Student: The target is a bAvd-like domain-containing protein from the Patescibacteria group. Its largely helical site mixes greasy side chains with arginines, lysines and acids. How does a binder cover the grease while accommodating the charges?

Target sequence: MLTGKENHTHTLPKFDIPILQKLYEFYGLLYQYLKIFPKKDRYSLGQKLESISLDIIESTFEIPRKKGQDKISLLQEASGKLDLLKFLIRLAKDTQALDNKKYVTLEEALQEIGRMLGGWLRATQEKQLPS

Starting minibinder, 73 residues: MIYTIEEARKLLKKNYKKLRKLIMKRKGVDEEEAEDHLYQYEGYAEYKFEKAGSGKVSLKEFLNVVISLIKSQ

Modelled complex:
């Protein structure tokens, strides 16, 4: 009974981790934009964009369960995947799979996500240093 | 008083205990989870002020954005 009209009195799920909210929103946009990718790009660049995005989302469930260096390593891995995702979104624009407006929309979302992830990594690293 | 964004972030640490408690209360998460939330909000707040201005911010302004993020989630 959570479907239908009232499904959008609360447009987005509540998540324990704030970065997951931003990733959920980003993926929703990406999903819609991929519908109009040229067919030749959907099963190559499009699938890669989806895969990397889902890998980053998966990390947000794993990272809070880790401590110390294991947590830092997962944060660093997620940061590397995000850097690749930013590059591939730019590539999608440069090869005309995305128009400039859609590129800017996705790029701005990834900048926000990247700064949240970067802050998380930095502060976690700082916590592990002796004072 | 006006600070660089990095200086404001470092000064925010004086408020970490209060901010973690606010997150715990509003989200129903434990202190370690609240800490993870706080680090993410801190990074987001830095980005917002970098985009919006001169690279300078008061501690009050920076703190208010972080509190707003906690309360809006």
């Amino acid at each position: 009974m959570l479907t239908g009209k009232e499904n959008h009195t609360h447009t987005l799920p509540k998540f324990d981790i704030p970065i997951l909210q931003k990733l959920y929103e980003f993926y929703g946009l990406l999903y819609q934009y991929l519908k109009i990718f040229p067919k030749k790009d959907r099963y190559s660049l499009g699938q890669k964009l989806e895969s990397i995005s889902l890998d980053i989302i998966e990390s947000t469930f794993e990272i809070p369960r880790k401590k110390g260096q294991d947590k830092i390593s997962l944060l660093q891995e997620a940061s590397g995947k995000l850097d690749l995702l930013k590059f591939l979104i730019r590539l999608a624009k440069d090869t005309q799979a995305l128009d400039n407006k859609k590129y800017v929309t996705l790029e701005e979302a990834l900048q926000e996500i990247g700064r949240m992830l970067g802050g998380w990594l930095r502060a976690t690293q700082e916590k592990q240093l002796p004072s | 008083m006006i600070y660089t964004i990095e200086e404001a972030r470092k000064l925010l640490k004086k408020n970490y205990k209060k901010l973690r408690k606010l997150i715990m209360k509003r989200k129903g998460v434990d202190e370690e989870e609240a800490e993870d939330h706080l680090y993410q909000y801190e990074g987001y707040a830095e980005y917002k002020f970098e985009k919006a201005g001169s690279g300078k911010v008061s501690l009050k302004e920076f703190l208010n954005v972080v509190i707003s993020l906690i309360k809006s989630q």

Tutor: We can compare substitutions against the reference, meaning the best design so far. All structures and outcomes here are computed, with no experimental check. Substitutions are always in the binder, and the partners they touch are the target's.

Student: Trial 1 is H37R. In the binder's second helix, H37 lies against D16, I17 and P18.

Tutor: It is a predicted loss. R37 hydrogen-bonds to D16's backbone and keeps P18 but leaves I17. A flexible, charged chain may cover this patch less well than a ring.

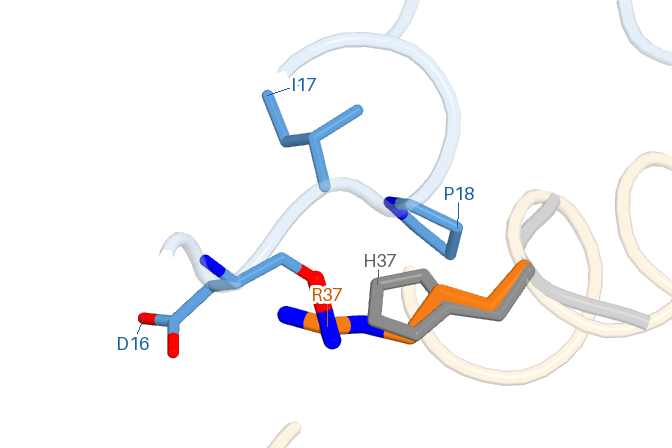
H37R beside D16, I17 and P18, with the old side chain gray, the new one orange and target residues blue. Here and below, any dashes link polar atoms that lie close in one sampled model; the text counts only contacts that most of the models share.

Student: Trial 2 combines D36V, E46Y and Q73H. D36 pairs with K71 and hydrogen-bonds to W120, E46 bridges R115 and R122, and Q73 grazes Q21.

Tutor: The design scores far below the reference. V36 merely touches W120, Y46 hydrogen-bonds to R122, and H73 stays peripheral. Losing the acids' salt bridges probably outweighs the new contacts.

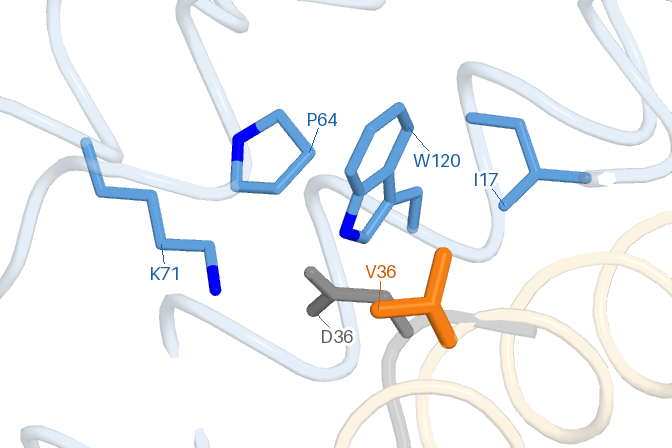
D36V with target I17, P64, K71 and W120.

Student: Trial 3 makes R9E, E32D and E35S. R9, in the first helix, touches R122 and pairs with E126. E32 skims K66, K67 and K71, while E35 pairs with K127.

Tutor: A large predicted loss follows. D32 picks up K127, but E9 and S35 have no stable partners, so the replacement bridge apparently cannot compensate.

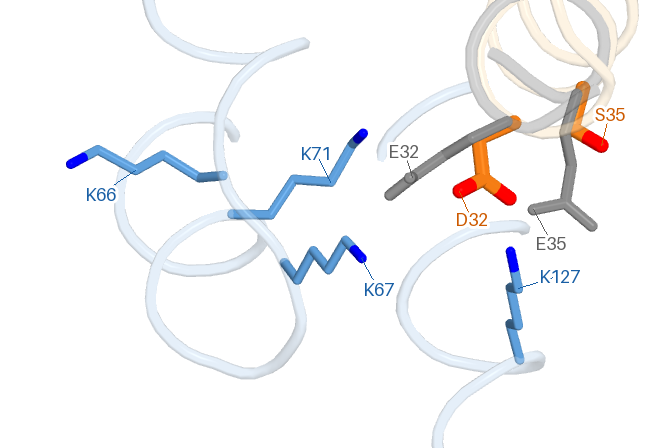
E32D and E35S with target K66, K67, K71 and K127.

Student: Trial 4 is Y39F, where the tyrosine rests against W120 and A123.

Tutor: It scores level with the reference and is not kept. F39 retains both partners and reaches T124, suggesting the hydroxyl is dispensable.

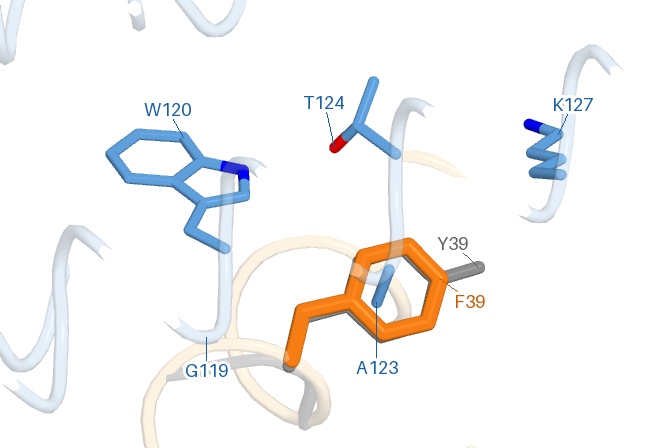
Y39F near target W120, A123 and T124.

Student: What about R9Y, G43A and Y44R in trial 5? R9 pairs with E126, G43 brushes R115 and G119, and Y44 covers E112 and M116.

Tutor: Together they are predicted to diminish binding sharply. Y9 loses the bridge, and A43 makes only glancing contact. R44 pairs with E112 but approaches the positive K22. Repulsion and the lost bridge could both contribute.

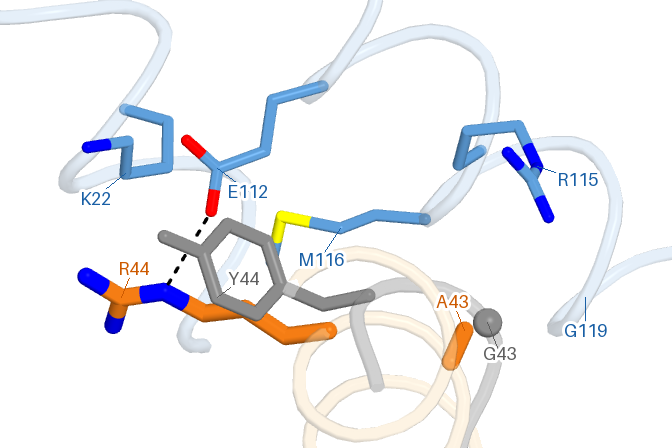
Y44R and G43A with target K22, E112, R115, M116 and G119.

Student: Trial 6 is E35K alone, at the acid paired with K127.

Tutor: That scores below the reference. K35 finds no lasting partner, which suggests the attraction to K127 is useful.

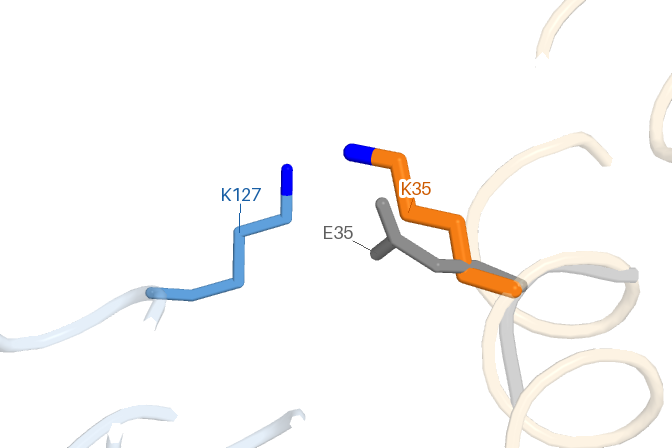
E35K beside target K127.

Student: Trial 7 brings Q40M, Y41N and E50N. Q40 nestles among P18, I19, M116 and W120, hydrogen-bonding to I19's backbone. Y41 touches P18, and E50 pairs with R115.

Tutor: The predicted loss is large. M40 adds I17 but cannot form that hydrogen bond, N41 hardly reaches P18, and N50 loses R115. Any of these could be responsible.

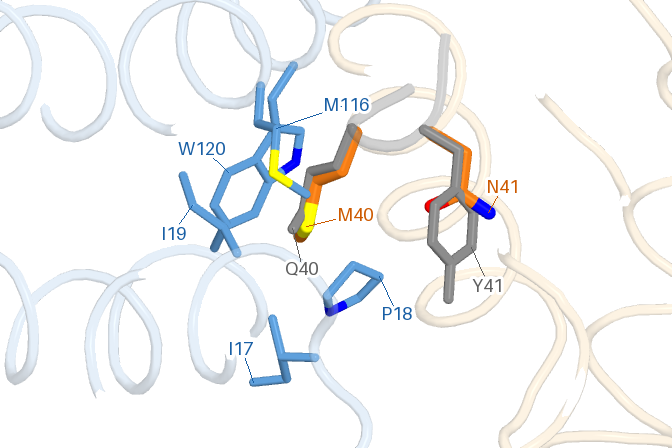
Q40M and Y41N with target I17, P18, I19, M116 and W120.

Student: Trial 8 has E33R, E35K and E50D. E33 has no regular partner, E35 pairs with K127, and E50 with R115.

Tutor: This set is predicted to diminish binding. R33 reaches P64 and D50 preserves its bridge, but K35 sits near the like-charged K127. E35K is a predicted loss by itself, so it may be explanation enough.

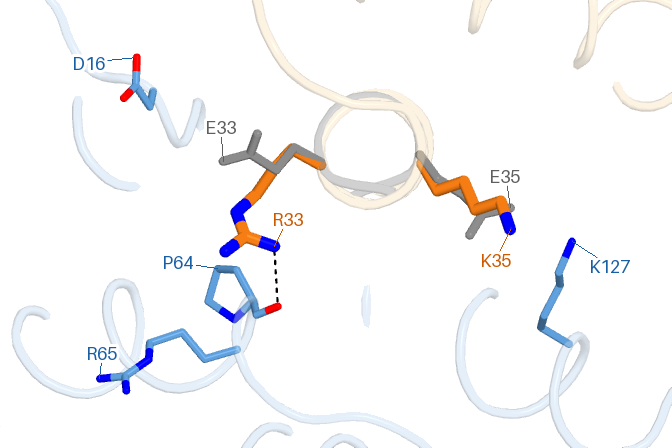
E33R and E35K with target D16, P64, R65 and K127.

Student: Trial 9 tries Y39H, Y47I and S72M. Y39 meets W120 and A123, Y47 lies along Q111, E112 and R115, and S72, in the third helix, has no consistent contact.

Tutor: It scores far below the reference. The binder cannot be placed reliably, so there are no new contacts to interpret. Replacing both tyrosines may remove too much support.

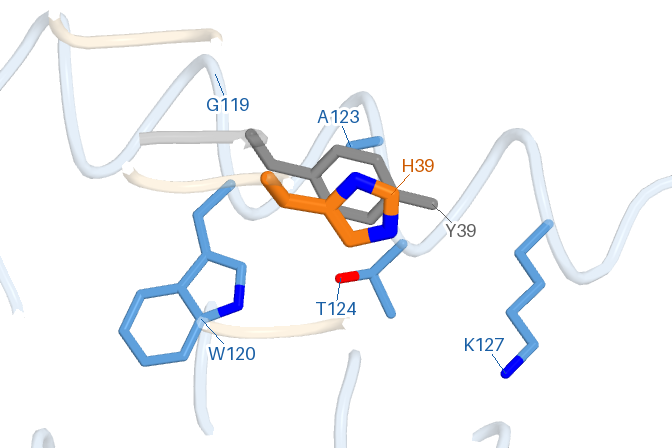
Y39H near target W120, A123 and T124.

Student: Trial 10 joins L12S and R20K, both without stable target contacts, to Y39F at W120 and A123.

Tutor: The prediction is essentially unchanged, and the reference stays. S12 and K20 remain unengaged, and F39 keeps its partners. The binder's E42 loses its bridge to R122, so that loss is not always costly.

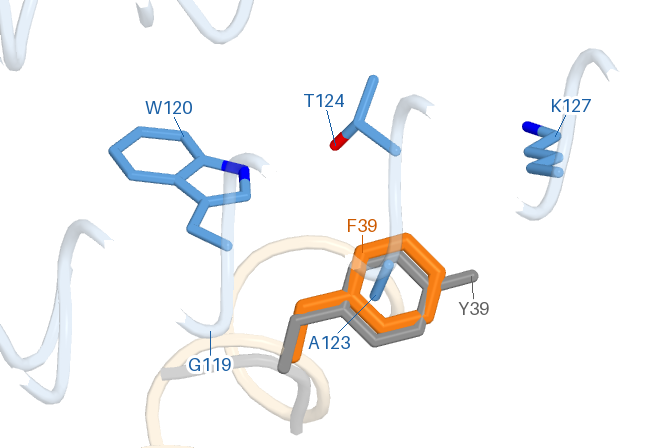
Y39F with target G119, W120, A123, T124 and K127.

Student: Trial 11 is Y44L, at the ring covering E112 and M116.

Tutor: This is a predicted gain and becomes the reference. L44 touches the same residues, so the contacts don't explain it. Perhaps a compact hydrophobic chain fits better against methionine.

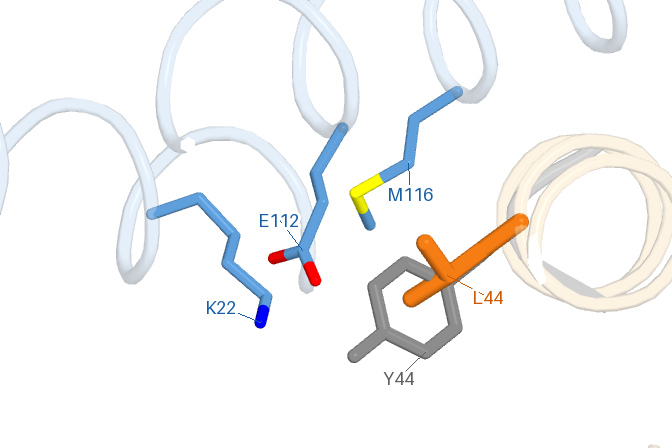
Y44L with target K22, E112 and M116.

Student: Trial 12 adds H37F, Y39F and F49L. H37 now touches I17 and P18, Y39 meets W120 and A123, and F49 has no persistent partner.

Tutor: The combination is predicted to boost binding, and all three carry forward with L44. F37 spans D16, I17 and P18, F39 keeps its partners, and L49 stays unengaged. A nonpolar ring plausibly suits isoleucine and proline, though no trial isolates H37F.

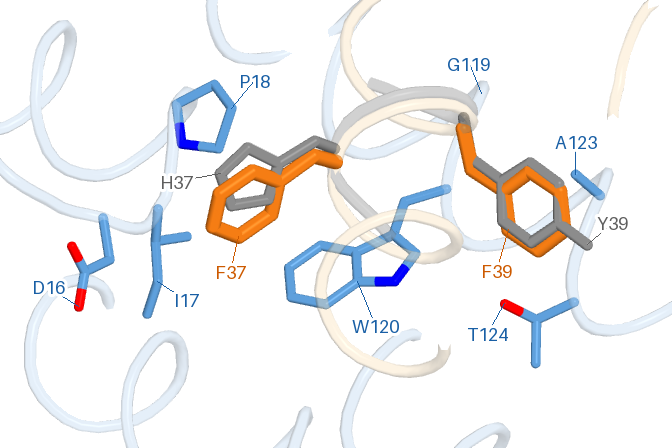
Y39F and H37F with target D16, I17, P18, W120 and A123.

Student: Trial 13 makes L44W, Y47E and E50W. L44 touches E112 and M116, Y47 lines Q111, E112 and R115, and E50 pairs with R115.

Tutor: These score far below the reference. W44 reaches K22 and hydrogen-bonds to E112. E47 pairs with R115, but W50 and the binder's E46 lose that arginine. Bulk at 44 or the rearranged charges may be at fault.

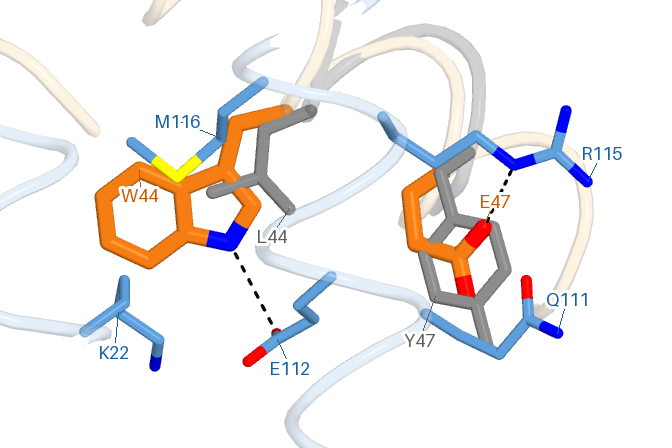
Y47E and L44W with target K22, Q111, E112, R115 and M116.

Student: Trial 14 is R9D, F37L and E46Q. R9 pairs with E126, F37 covers D16 through P18, and E46 bridges R115 and R122.

Tutor: They bring a large predicted loss. D9 disengages, L37 retains only P18, and Q46 just hydrogen-bonds to R115. Both coverage and charge pairing seem to suffer.

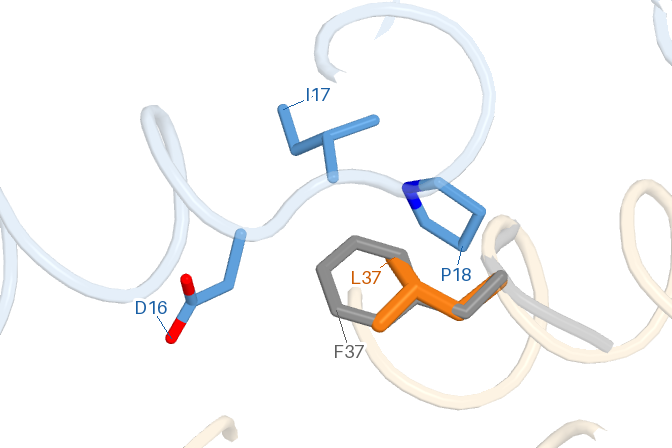
F37L with target D16, I17 and P18.

Student: Trial 15 takes those same residues, with the same partners, through R9K, F37L and E46R.

Tutor: Binding is predicted to diminish greatly. L37 again holds only P18, while K9 and R46 sit near R122 without salt bridges. Repulsion probably compounds the reduced coverage.

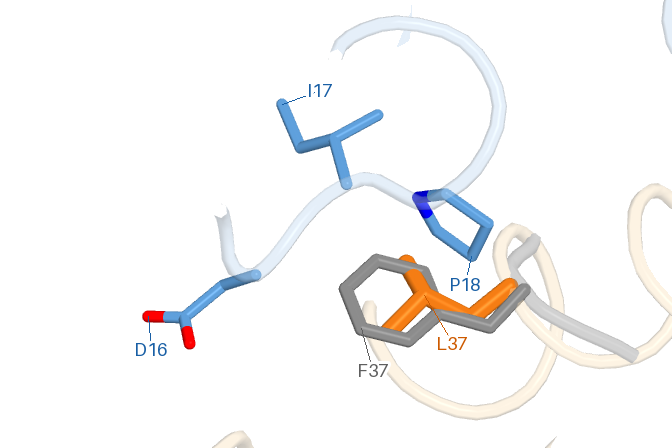
F37L beside the target's D16, I17 and P18.

Student: Trial 16 combines E42L, L44Y and E50T. E42 pairs with R122, L44 touches E112 and M116, and E50 pairs with R115.

Tutor: The result scores far below the reference. Y44 hydrogen-bonds to K22 and E112, but L42 and T50 disengage, and the binder's K48 loses its bridge to E112. Undoing Y44L likely adds to the cost of removing acids.

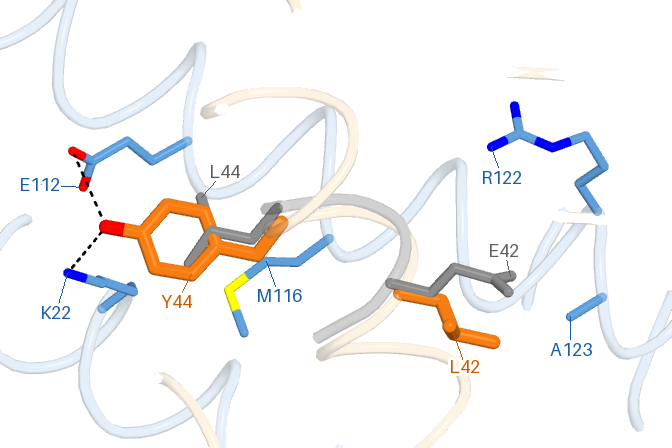
L44Y and E42L with target K22, E112, M116, R122 and A123.

Student: Trial 17 is R9K alone. The arginine lies against R122 and pairs with E126.

Tutor: It is a predicted loss despite the conserved charge. K9 stays near R122 without pairing with E126, and the binder's E42 loses R122. Arginine's longer reach and flat tip may let it lie against another arginine while engaging the acid.

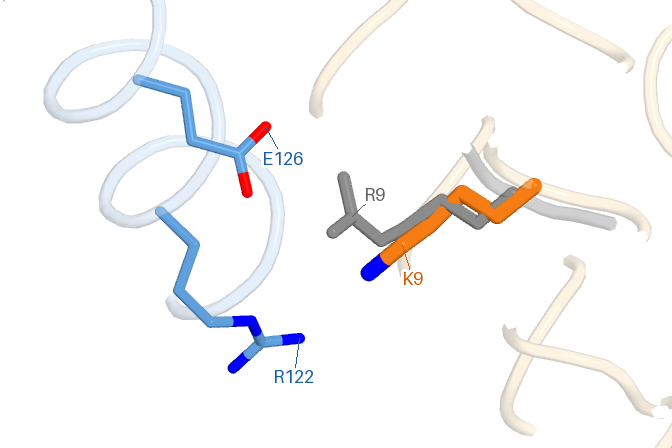
R9K with target R122 and E126.

Student: Trial 18 makes F37W, F39L and E42A. F37 covers D16 through P18, F39 meets W120 and A123, and E42 pairs with R122.

Tutor: The predicted loss is large. W37 and L39 keep those partners, while A42 loses its own. Removing the acid may matter, but trial 10 tolerates losing its bridge, so poorer hydrophobic fit is also possible.

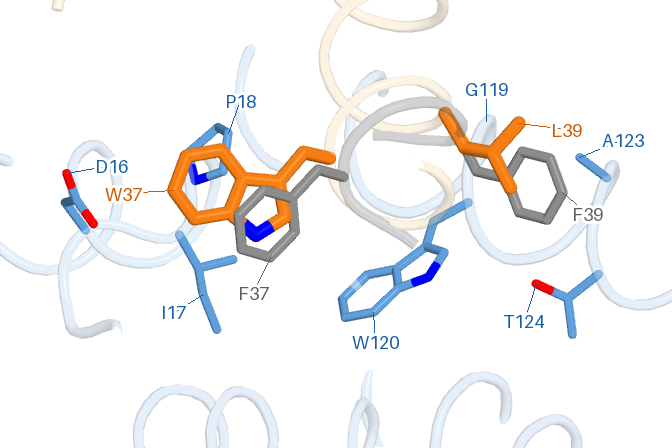
F39L and F37W with target D16, I17, P18, W120 and A123.

Student: Which design is best overall?

Tutor: The one from trial 12, carrying H37F, Y39F, Y44L and F49L. It scores far above the start, with a confidently predicted interface.

Final sequence: MIYTIEEARKLLKKNYKKLRKLIMKRKGVDEEEAEDFLFQYEGLAEYKLEKAGSGKVSLKEFLNVVISLIKSQ

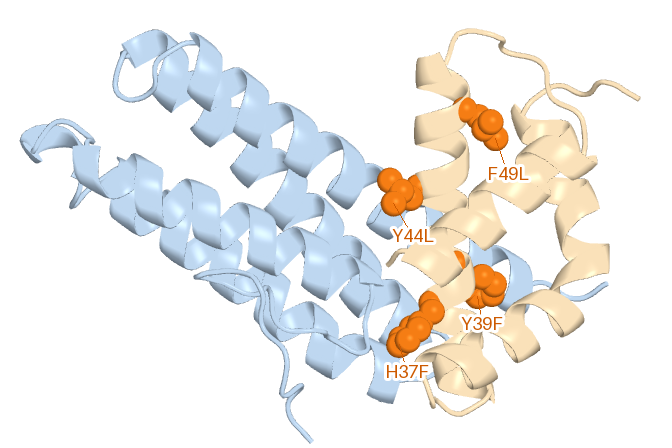
The final complex, with the target pale blue, the binder pale orange and side chains that differ from the start as orange spheres.

Student: So what does this target want?

Tutor: The predictions favor a second helix with well-fitted hydrophobic side chains: phenylalanine at 37 over I17 and P18, phenylalanine or tyrosine at 39 against W120 and A123, and leucine at 44 beside M116. The binder's Q40 supplies a hydrogen bond to I19's backbone, while Y41 and Y47 extend the coverage.

Around these, they favor binder acids facing target bases: E35 for K127, D36 for K71, and E42, E46 and E50 for R115 and R122. Arginine at 9 reaches the target's E126. Evidence is clearest for positions 9, 35, 37 and 44, where single substitutions shift the prediction; most others change only in groups.

They disfavor arginine at 37, lysine at 9 or 35, and combinations that strip away the acids or replace the ring at 39 or 47. A new hydrogen bond or salt bridge is no guarantee of a predicted gain.